# Design review of a minibinder for a DUF2383 domain-containing protein

The target is a DUF2383 domain-containing protein from Flavobacteriaceae.

Target sequence: MIHTDETTKETVSTLEGLISILEDGKLGYTNAAEHVENPAIKADFLEYARERALFIVEIQDEINKLGKSTDTSGGGPLGALHRTWIDIKSSFTGGDTEAIINACITGEEAAIEKYKMALEKNELELNQIAVVSKHLNSIENTLAKIKAKKLS

Starting binder sequence: NERLLRLLQDALATFRRDLDGASPRDEAAYYRIVANAIRDVRAIHALAQRLRRSGELTAREFADSVNNALRVLIQMTLLSEEFERRMRRAAAQ

Predicted starting complex, target first:
């Protein structure tokens, strides 16, 4: 029997995982924009970073509705993996637009996978499913746009 | 570089195998497994940096190695999240 308190904890954990990948995406697009020379591509990356920031707020709102606050202390193994990801991402100096685009593609594919997993778990209520599905659609559209830039 | 990619794939495979063999009740083993995986990825990245500085990797090849390391770290994070769910379930029993 799924207990309501246990279900709420799993839902919050899933939503916190989405915040983590969205924060990685926001930082990744901000950094990519700083290293890309093409002004149109730079503007697109900044827009995508802003979109990720909005998505984070929308997920935080859903967590708040469940009567929980987000714990972002960053301790433990998941925090260590996240900090390592940031460190290695920061060593990427750019200078080749295709390489920068490939890094963004990698990040978006990871975000899409994580969003699909969240929807598959059947832990989300209708309003959360609506928010998460909207994000997934937007991220998939962004991935398609980024891939098109690689071809031009 | 094929060698760098193979090293990263081996690190991920080792991480996956170590988690599969670990008890979700053994938190210390889990922490060690993650620490070892981070050490491996950082060592491979440091090797890529040395090869870039020596000219043995092109800028493109270095960027590819960074991207592959980031992919491996994302996969390790997904595996760790699933293992932590198992730990929570085990603690509730």
């Amino acid at each position: 029997m799924i207990h309501t308190d246990e279900t709420t904890k799993e839902t919050v954990s899933t939503l916190e995982g989405l915040i983590s990948i969205l924060e990685d995406g926001k930082l990744g697009y901000t950094n990519a924009a700083e290293h890309v020379e093409n002004p149109a591509i730079k503007a697109d990356f900044l827009e995508y970073a802003r979109e990720r920031a909005l998505f984070i707020v929308e997920i935080q709102d859903e967590i708040n509705k469940l009567g929980k606050s987000t714990d972002t202390s960053g301790g433990g193994p998941l925090g260590a993996l996240h900090r390592t990801w940031i460190d290695i991402k920061s060593s990427f100096t750019g200078g080749d637009t295709e390489a920068i685009i490939n890094a963004c593609i990698t990040g978006e594919e990871a975000a899409i996978e994580k969003y699909k997993m969240a929807l598959e778990k059947n832990e989300l209520e209708l309003n959360q499913i609506a928010v998460v599905s909207k994000h997934l659609n937007s991220i998939e559209n962004t991935l398609a746009k980024i891939k098109a830039k690689k071809l031009s | 570089n094929e060698r760098l990619l193979r090293l990263l794939q081996d690190a991920l495979a080792t991480f996956r195998r170590d988690l599969d063999g670990a008890s979700p009740r053994d938190e210390a083993a889990y922490y060690r497994i993650v620490a070892n995986a981070i050490r491996d990825v950082r060592a491979i990245h440091a090797l890529a940096q040395r090869l870039r500085r020596s000219g043995e990797l092109t800028a493109r090849e270095f960027a590819d190695s960074v991207n592959n390391a980031l992919r491996v770290l994302i996969q390790m994070t997904l595996l760790s999240e699933e293992f932590e769910r198992r730990m929570r379930r085990a603690a509730a029993q």

Every structure and binding effect described here is predicted by computation, not measured.

Step 1. The binder receives L70Q and M76I, both in helix 3, and computed binding goes up. Leu70 lies against target Trp85, Ile88 and Lys89; Gln70 gives up Ile88 but adds a hydrogen bond to the backbone of Trp85. Ile76 rests on target Leu81, which Met76 only grazes. Elsewhere, binder Arg42 gains packing against target Asp87, binder Arg88 forms a salt bridge with target Glu10, and binder Val66 leaves target Phe92. This step alone cannot divide the credit, and both replacements are carried forward.

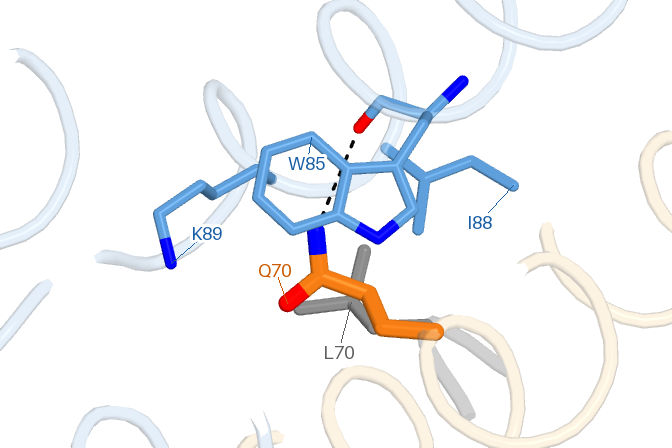
L70Q beside target Trp85, Ile88 and Lys89, with the old side chain in gray, the new one in orange and the target's residues in blue. Throughout, dashed lines are the polar contacts of just the one model drawn; the discussion ignores those that don't recur across predictions.

Step 2. P24V, in a binder loop, leaves predicted binding about level with the best design so far. Neither proline nor valine makes lasting contact with the target, which probably explains the indifference. Farther away, binder Leu78 picks up target Met117, while binder Arg88 loses its hydrogen bond to target Ser13. Pro24 stays.

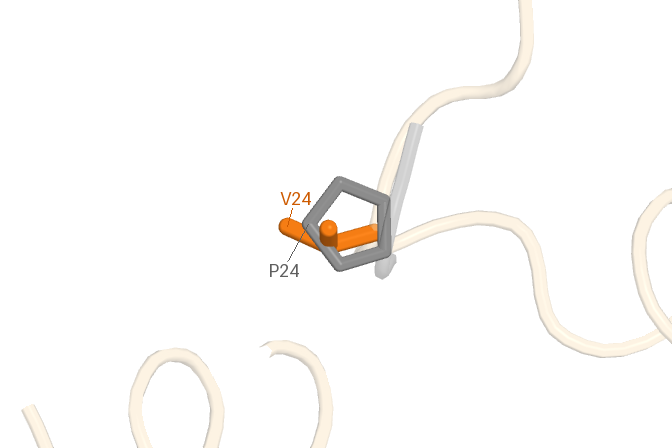
P24V, with no target residue near enough to be drawn.

Step 3. Q70L restores the original leucine while keeping Ile76, and the variant is predicted to bind more weakly. Leu70 regains target Ile88, and binder Val66 returns to target Phe92. However, the hydrogen bond to the backbone of target Trp85 disappears, as does the one from binder Asn67 to target Thr106. This isolates the benefit of Gln70, which stays, and suggests that a well-placed amide is worth more here than extra nonpolar packing.

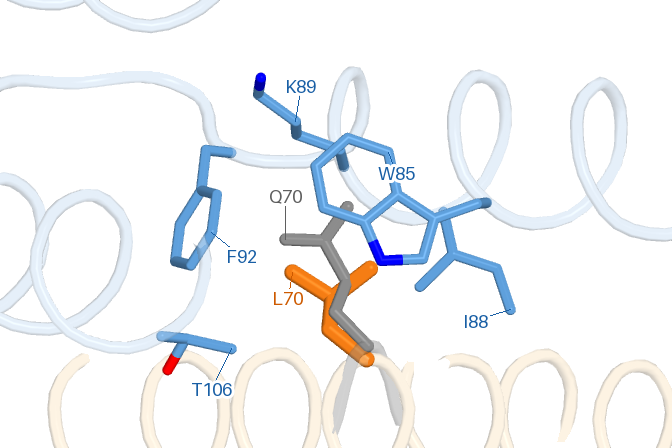
Q70L with target Trp85, Ile88, Lys89, Phe92 and Thr106.

Step 4. R60Y and R71L replace two arginines in helix 3, and the predicted effect is negative. Arg60 forms salt bridges with target Asp96 and Glu98, whereas Tyr60 merely leans on Glu98. Leu71 still touches target Thr106 but cannot hydrogen-bond to it as Arg71 does. Removing the positive charge beside an acidic patch is a plausible cause, though the two replacements are not separated. Neither is kept.

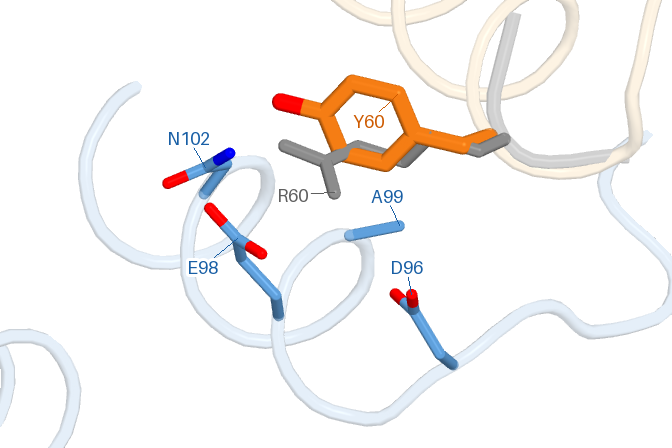
R60Y with target Asp96, Glu98, Ala99 and Asn102.

Step 5. With N67T and L78G in helix 3, computed binding goes down. Thr67 touches target Thr106 without the hydrogen bond that Asn67 makes, and binder Arg71 loses its own bond to that threonine. Glycine, having no side chain, gives up the contact of binder Leu78 with target Glu113. Either loss could matter, and renewed contact between binder Val66 and target Phe92 does not compensate. The pair is dropped.

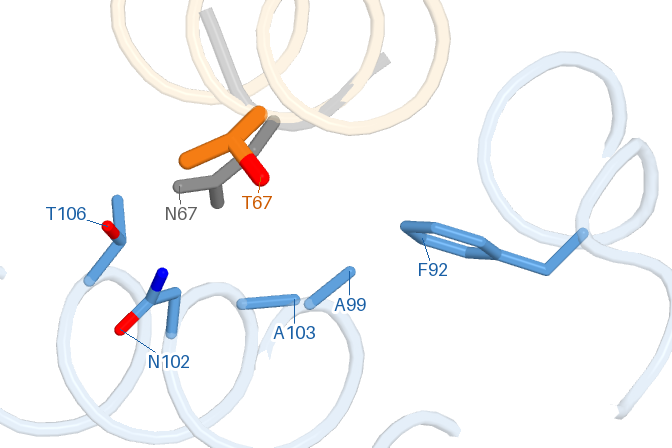
N67T among target Phe92, Ala99, Asn102, Ala103 and Thr106.

Step 6. I38F, in helix 2, is predicted to destabilize the complex severely. Ile38 nestles against target Ala80, Leu81 and Thr84. The variant cannot be placed reliably on the target, so there are no new contacts to compare. A reasonable inference is that the rigid aromatic ring is too large for a space that suits a branched aliphatic side chain. Ile38 stays.

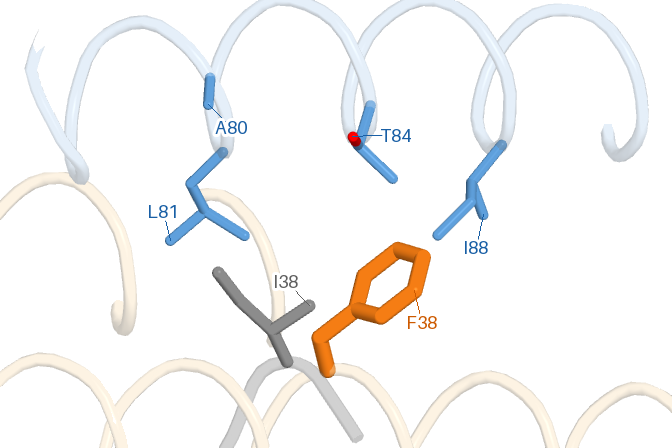
I38F with target Ala80, Leu81, Thr84 and Ile88.

Step 7. Y31I in helix 2 and N67M in helix 3 together lower computed binding. Tyr31 rests on target Pro77, which the smaller Ile31 hardly reaches. Met67 spreads over target Asn102, Ala103 and Thr106 but lacks the hydrogen bond from Asn67 to Thr106. Binder Leu78 also gains target Met117, and binder Arg88 loses its bond to target Ser13. The added packing apparently fails to offset the losses, and neither replacement is kept.

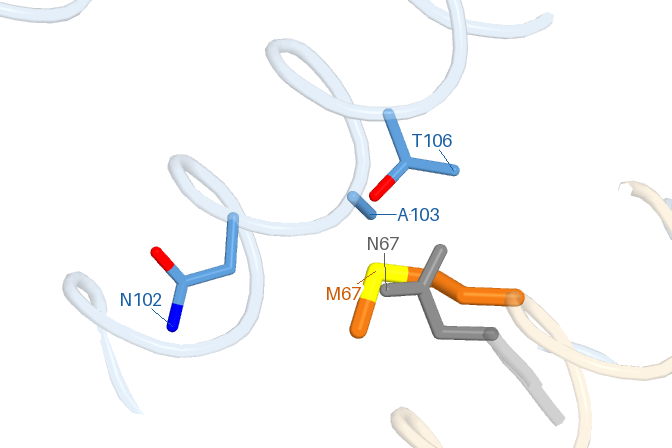
N67M beside target Asn102, Ala103 and Thr106.

Step 8. Combining R42Y in helix 2 with Q70L in helix 3 has a negative predicted effect. Arg42 hydrogen-bonds to target Thr84 and forms a salt bridge with target Asp87. Tyr42 lies against both, but its only polar link is a hydrogen bond to Asp87. Leu70 again trades the bond to target Trp85 for packing on target Ile88. Since Q70L is unfavorable by itself, the cost of R42Y, if any, is unknown. Both are set aside.

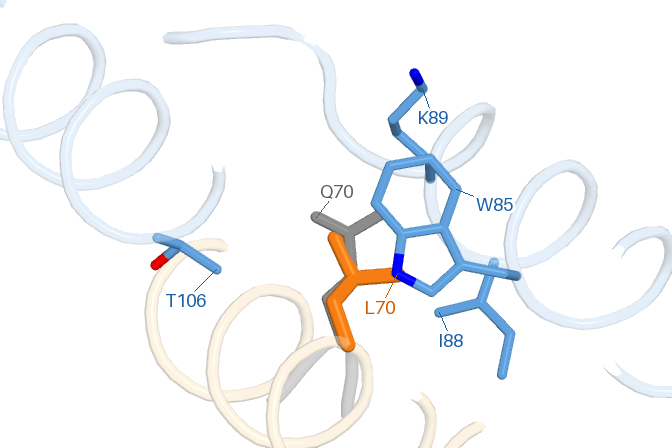
Q70L with target Trp85, Ile88, Lys89 and Thr106.

Step 9. N67M on its own is predicted to destabilize the complex. This time Met67 finds no stable partner, and the hydrogen bond from Asn67 to target Thr106 is gone. Binder Arg71 also loses its hold on Thr106, and binder Arg60 its salt bridge to target Asp96. Together with the threonine variant, this suggests that the short amide of Asn67 helps seat this stretch of helix 3. Asn67 stays.

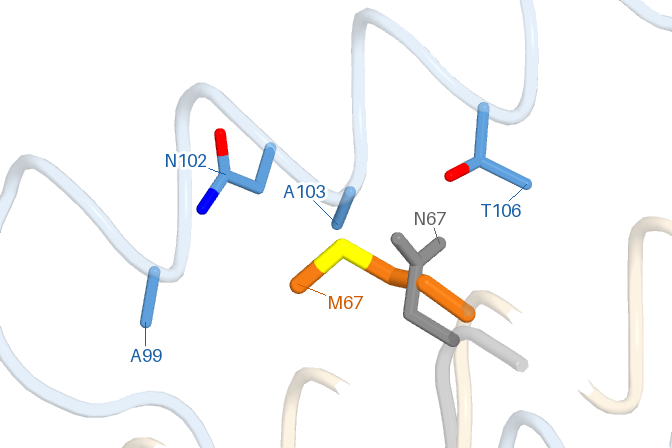
N67M with target Ala99, Asn102, Ala103 and Thr106.

Step 10. R85F, late in helix 3, makes little difference to computed binding. Binder Arg85 forms salt bridges with target Glu10 and Glu123, but also sits close to the positive charge of target Lys121. Phe85 simply lies against Glu10. Removing attraction and repulsion together may roughly cancel out. The best design so far keeps Arg85.

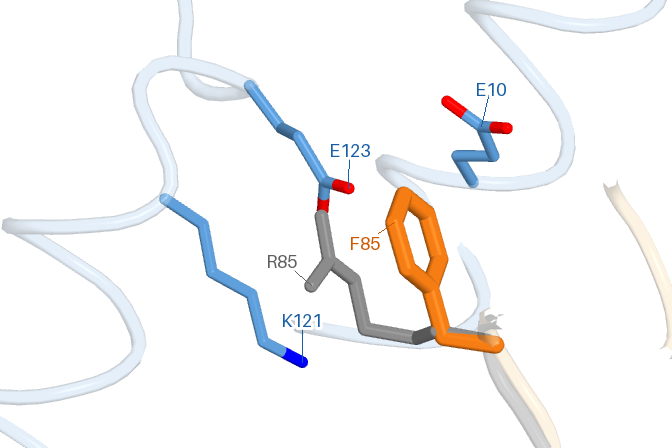
R85F with target Glu10, Lys121 and Glu123.

Step 11. The predicted effect of E84M, also in helix 3, is neutral. Glu84 and Met84 both rest against target Leu78, so the contact probably depends on the carbon portion of the side chain more than on charge. Binder Arg88 loses its salt bridge to target Glu10 with no evident net cost. The replacement is not adopted.

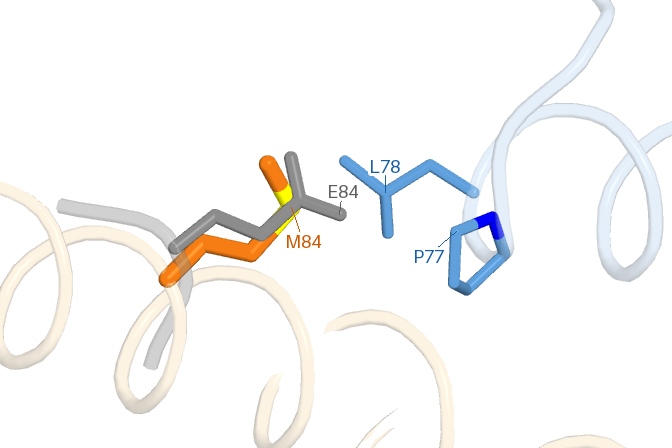
E84M beside target Pro77 and Leu78.

Step 12. With F62L and R71H in helix 3, the design is predicted to bind more weakly. Phe62 touches target Ser91, whereas Leu62 has no consistent contact. His71 only brushes target Thr106, to which the longer Arg71 donates a hydrogen bond. Binder Leu78 gains target Met117, and binder Arg88 loses its bond to target Ser13. Both new side chains have less reach, and this step cannot tell which matters. Neither is kept.

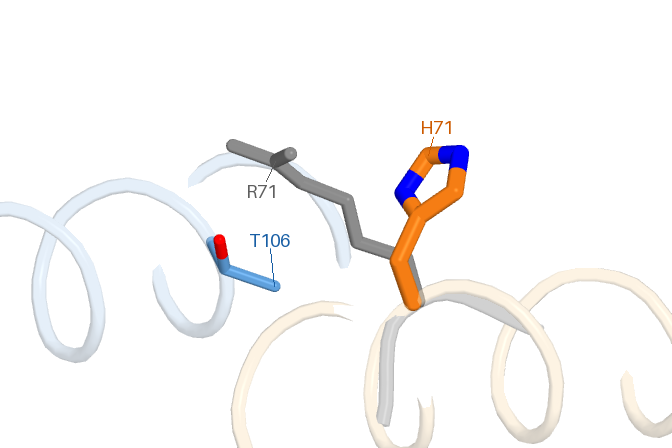
R71H beside target Thr106.

Step 13. Y31E in helix 2 and I76M in helix 3 leave computed binding essentially unchanged. Glu31 only skims target Pro77, and Met76 only skims target Leu81, where Tyr31 and Ile76 make fuller contact. Neither contact seems essential, which fits Gln70 being the main source of the gain in step 1. Tyr31 and Ile76 remain.

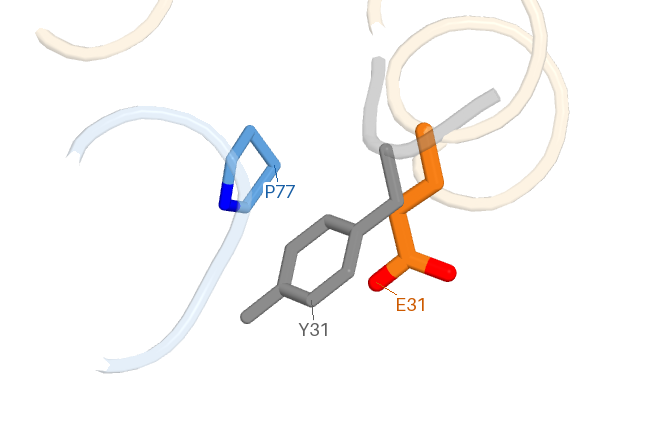
Y31E beside target Pro77.

Step 14. I74F, in the middle of helix 3, is predicted to stabilize the complex. Ile74 reaches only target Ala110, while Phe74 also meets target Ile21, Glu113 and Lys114. Binder Leu78 gains target Met117 as well. The small alanine probably leaves room that the ring can fill, covering the isoleucine and the nonpolar stems of the two charged residues. Phe74 joins Gln70 and Ile76 in the best design so far.

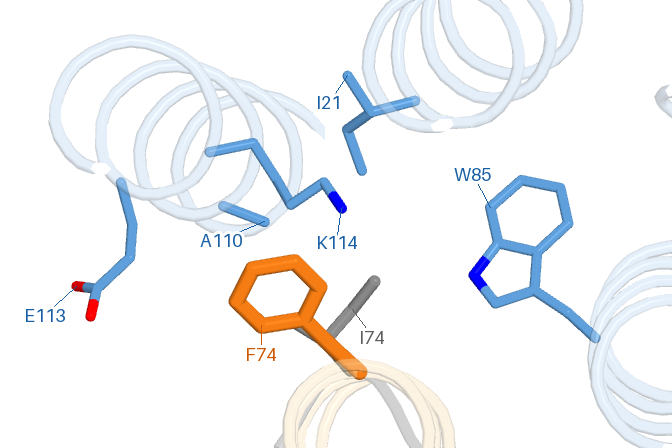
I74F among target Ile21, Trp85, Ala110, Glu113 and Lys114.

Step 15. Computed binding holds steady with L78I, one turn farther along helix 3. Binder Leu78 and Ile78 both lie against target Lys114 and Met117. The two side chains share their size and nonpolar character, and this surface appears insensitive to where they branch. The binder keeps Leu78.

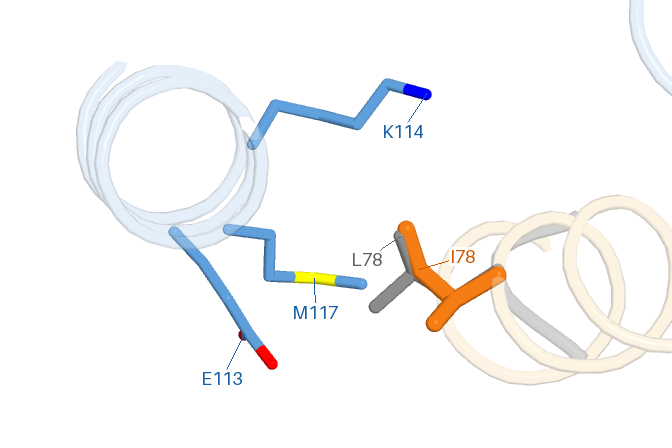
L78I with target Glu113, Lys114 and Met117.

Step 16. H45F in helix 2 and R71Q in helix 3 have no clear predicted effect. Phe45 preserves the contact of His45 with target Ile88 and touches target Ser91, but cannot hydrogen-bond to it. Binder Gln49 now bonds to Ser91, perhaps compensating. Gln71 stays against target Thr106, without the hydrogen bond of Arg71 or its salt bridge to target Glu109. Neither replacement is carried forward.

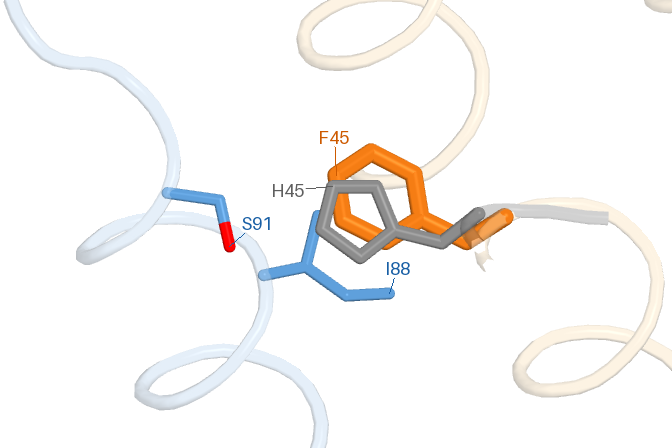
H45F beside target Ile88 and Ser91.

Step 17. V34Y in helix 2 is paired with F74E in helix 3, and computed binding goes down sharply. Val34 fits against target Pro77 and Leu81, and Phe74 covers the site around target Ala110. No dependable arrangement of the variant complex emerges, so any explanation is tentative. Tyrosine may crowd the valine's space, while glutamate removes the ring and could bring negative charge close to target Glu113. Either could be responsible, and both are discarded.

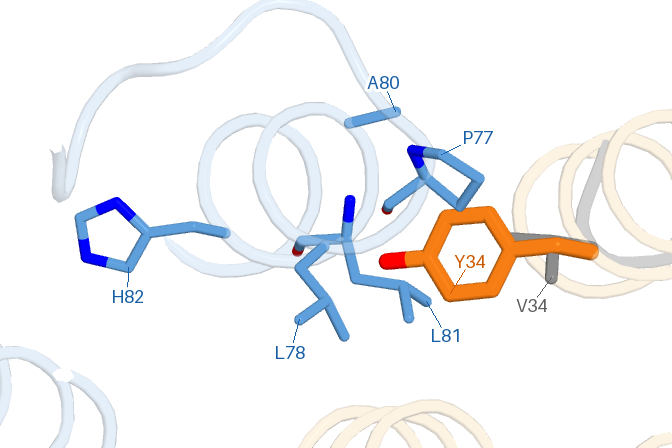
V34Y laid onto the earlier design's pose, with target Pro77, Leu78, Ala80, Leu81 and His82.

Step 18. R71H alone is predicted to bind about as tightly as the best design so far. His71 scarcely reaches target Thr106 and loses both the hydrogen bond there and the salt bridge to target Glu109. Binder Phe74 also slips off target Lys114. The polar contacts of Arg71 thus look dispensable. That points toward F62L as the problem in step 12, although that step is made without Phe74. Arg71 stays.

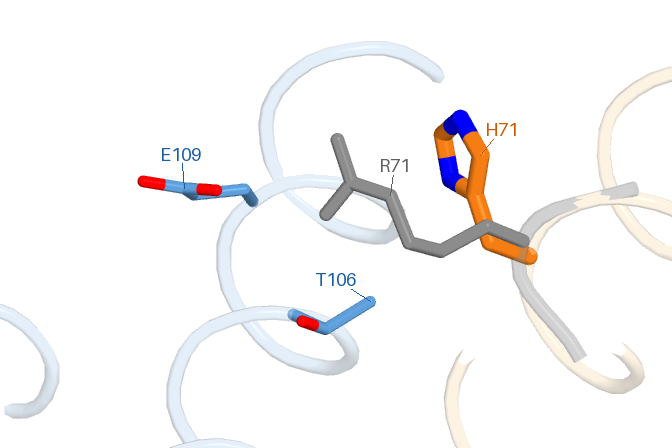
R71H with target Thr106 and Glu109.

The best design overall is the one from step 14, carrying L70Q, I74F and M76I. It is predicted to bind far more tightly than the starting design, and its interface is modelled with confidence.

Final binder sequence: NERLLRLLQDALATFRRDLDGASPRDEAAYYRIVANAIRDVRAIHALAQRLRRSGELTAREFADSVNNAQRVLFQITLLSEEFERRMRRAAAQ

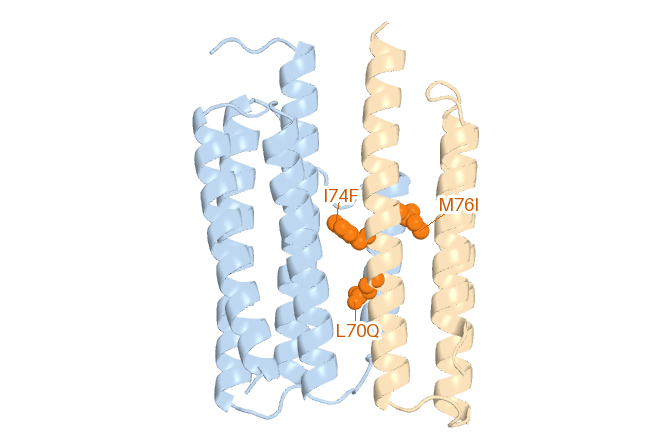
The whole final complex, with the target in pale blue, the binder in pale orange and the side chains changed by L70Q, I74F and M76I as orange spheres.

The predictions favor a binder that combines fitted nonpolar packing with well-placed amides, and the clearest preferences lie on helix 3. Position 74 does better with phenylalanine than isoleucine, its ring reaching from target Ala110 to Ile21, Glu113 and Lys114. Position 67 favors asparagine, hydrogen-bonded to target Thr106. Position 70 favors glutamine over leucine beside target Trp85 and Lys89, although its backbone hydrogen bond is not evident in the final model and may not be the whole reason.

On helix 2, the predictions favor compact nonpolar side chains facing target Pro77, Ala80, Leu81 and Thr84: isoleucine at 38 and probably valine at 34. Binder Arg42 and Arg60 complement the target's acidic Asp87, Asp96 and Glu98. They are sensible to retain, as are binder Phe62 and a leucine or isoleucine at 78, though the evidence against losing any of these comes only from paired replacements. Binder positions 24, 31, 45, 71, 76, 84 and 85 each accept at least one replacement with little predicted change.

The predictions argue against an aromatic ring at binder position 38 and against exchanging the amides at 67 and 70 for nonpolar side chains. Less certainly, they disfavor bulk at 34 and negative charge at 74. Added size is favored where the target appears to leave room for it, around Ala110.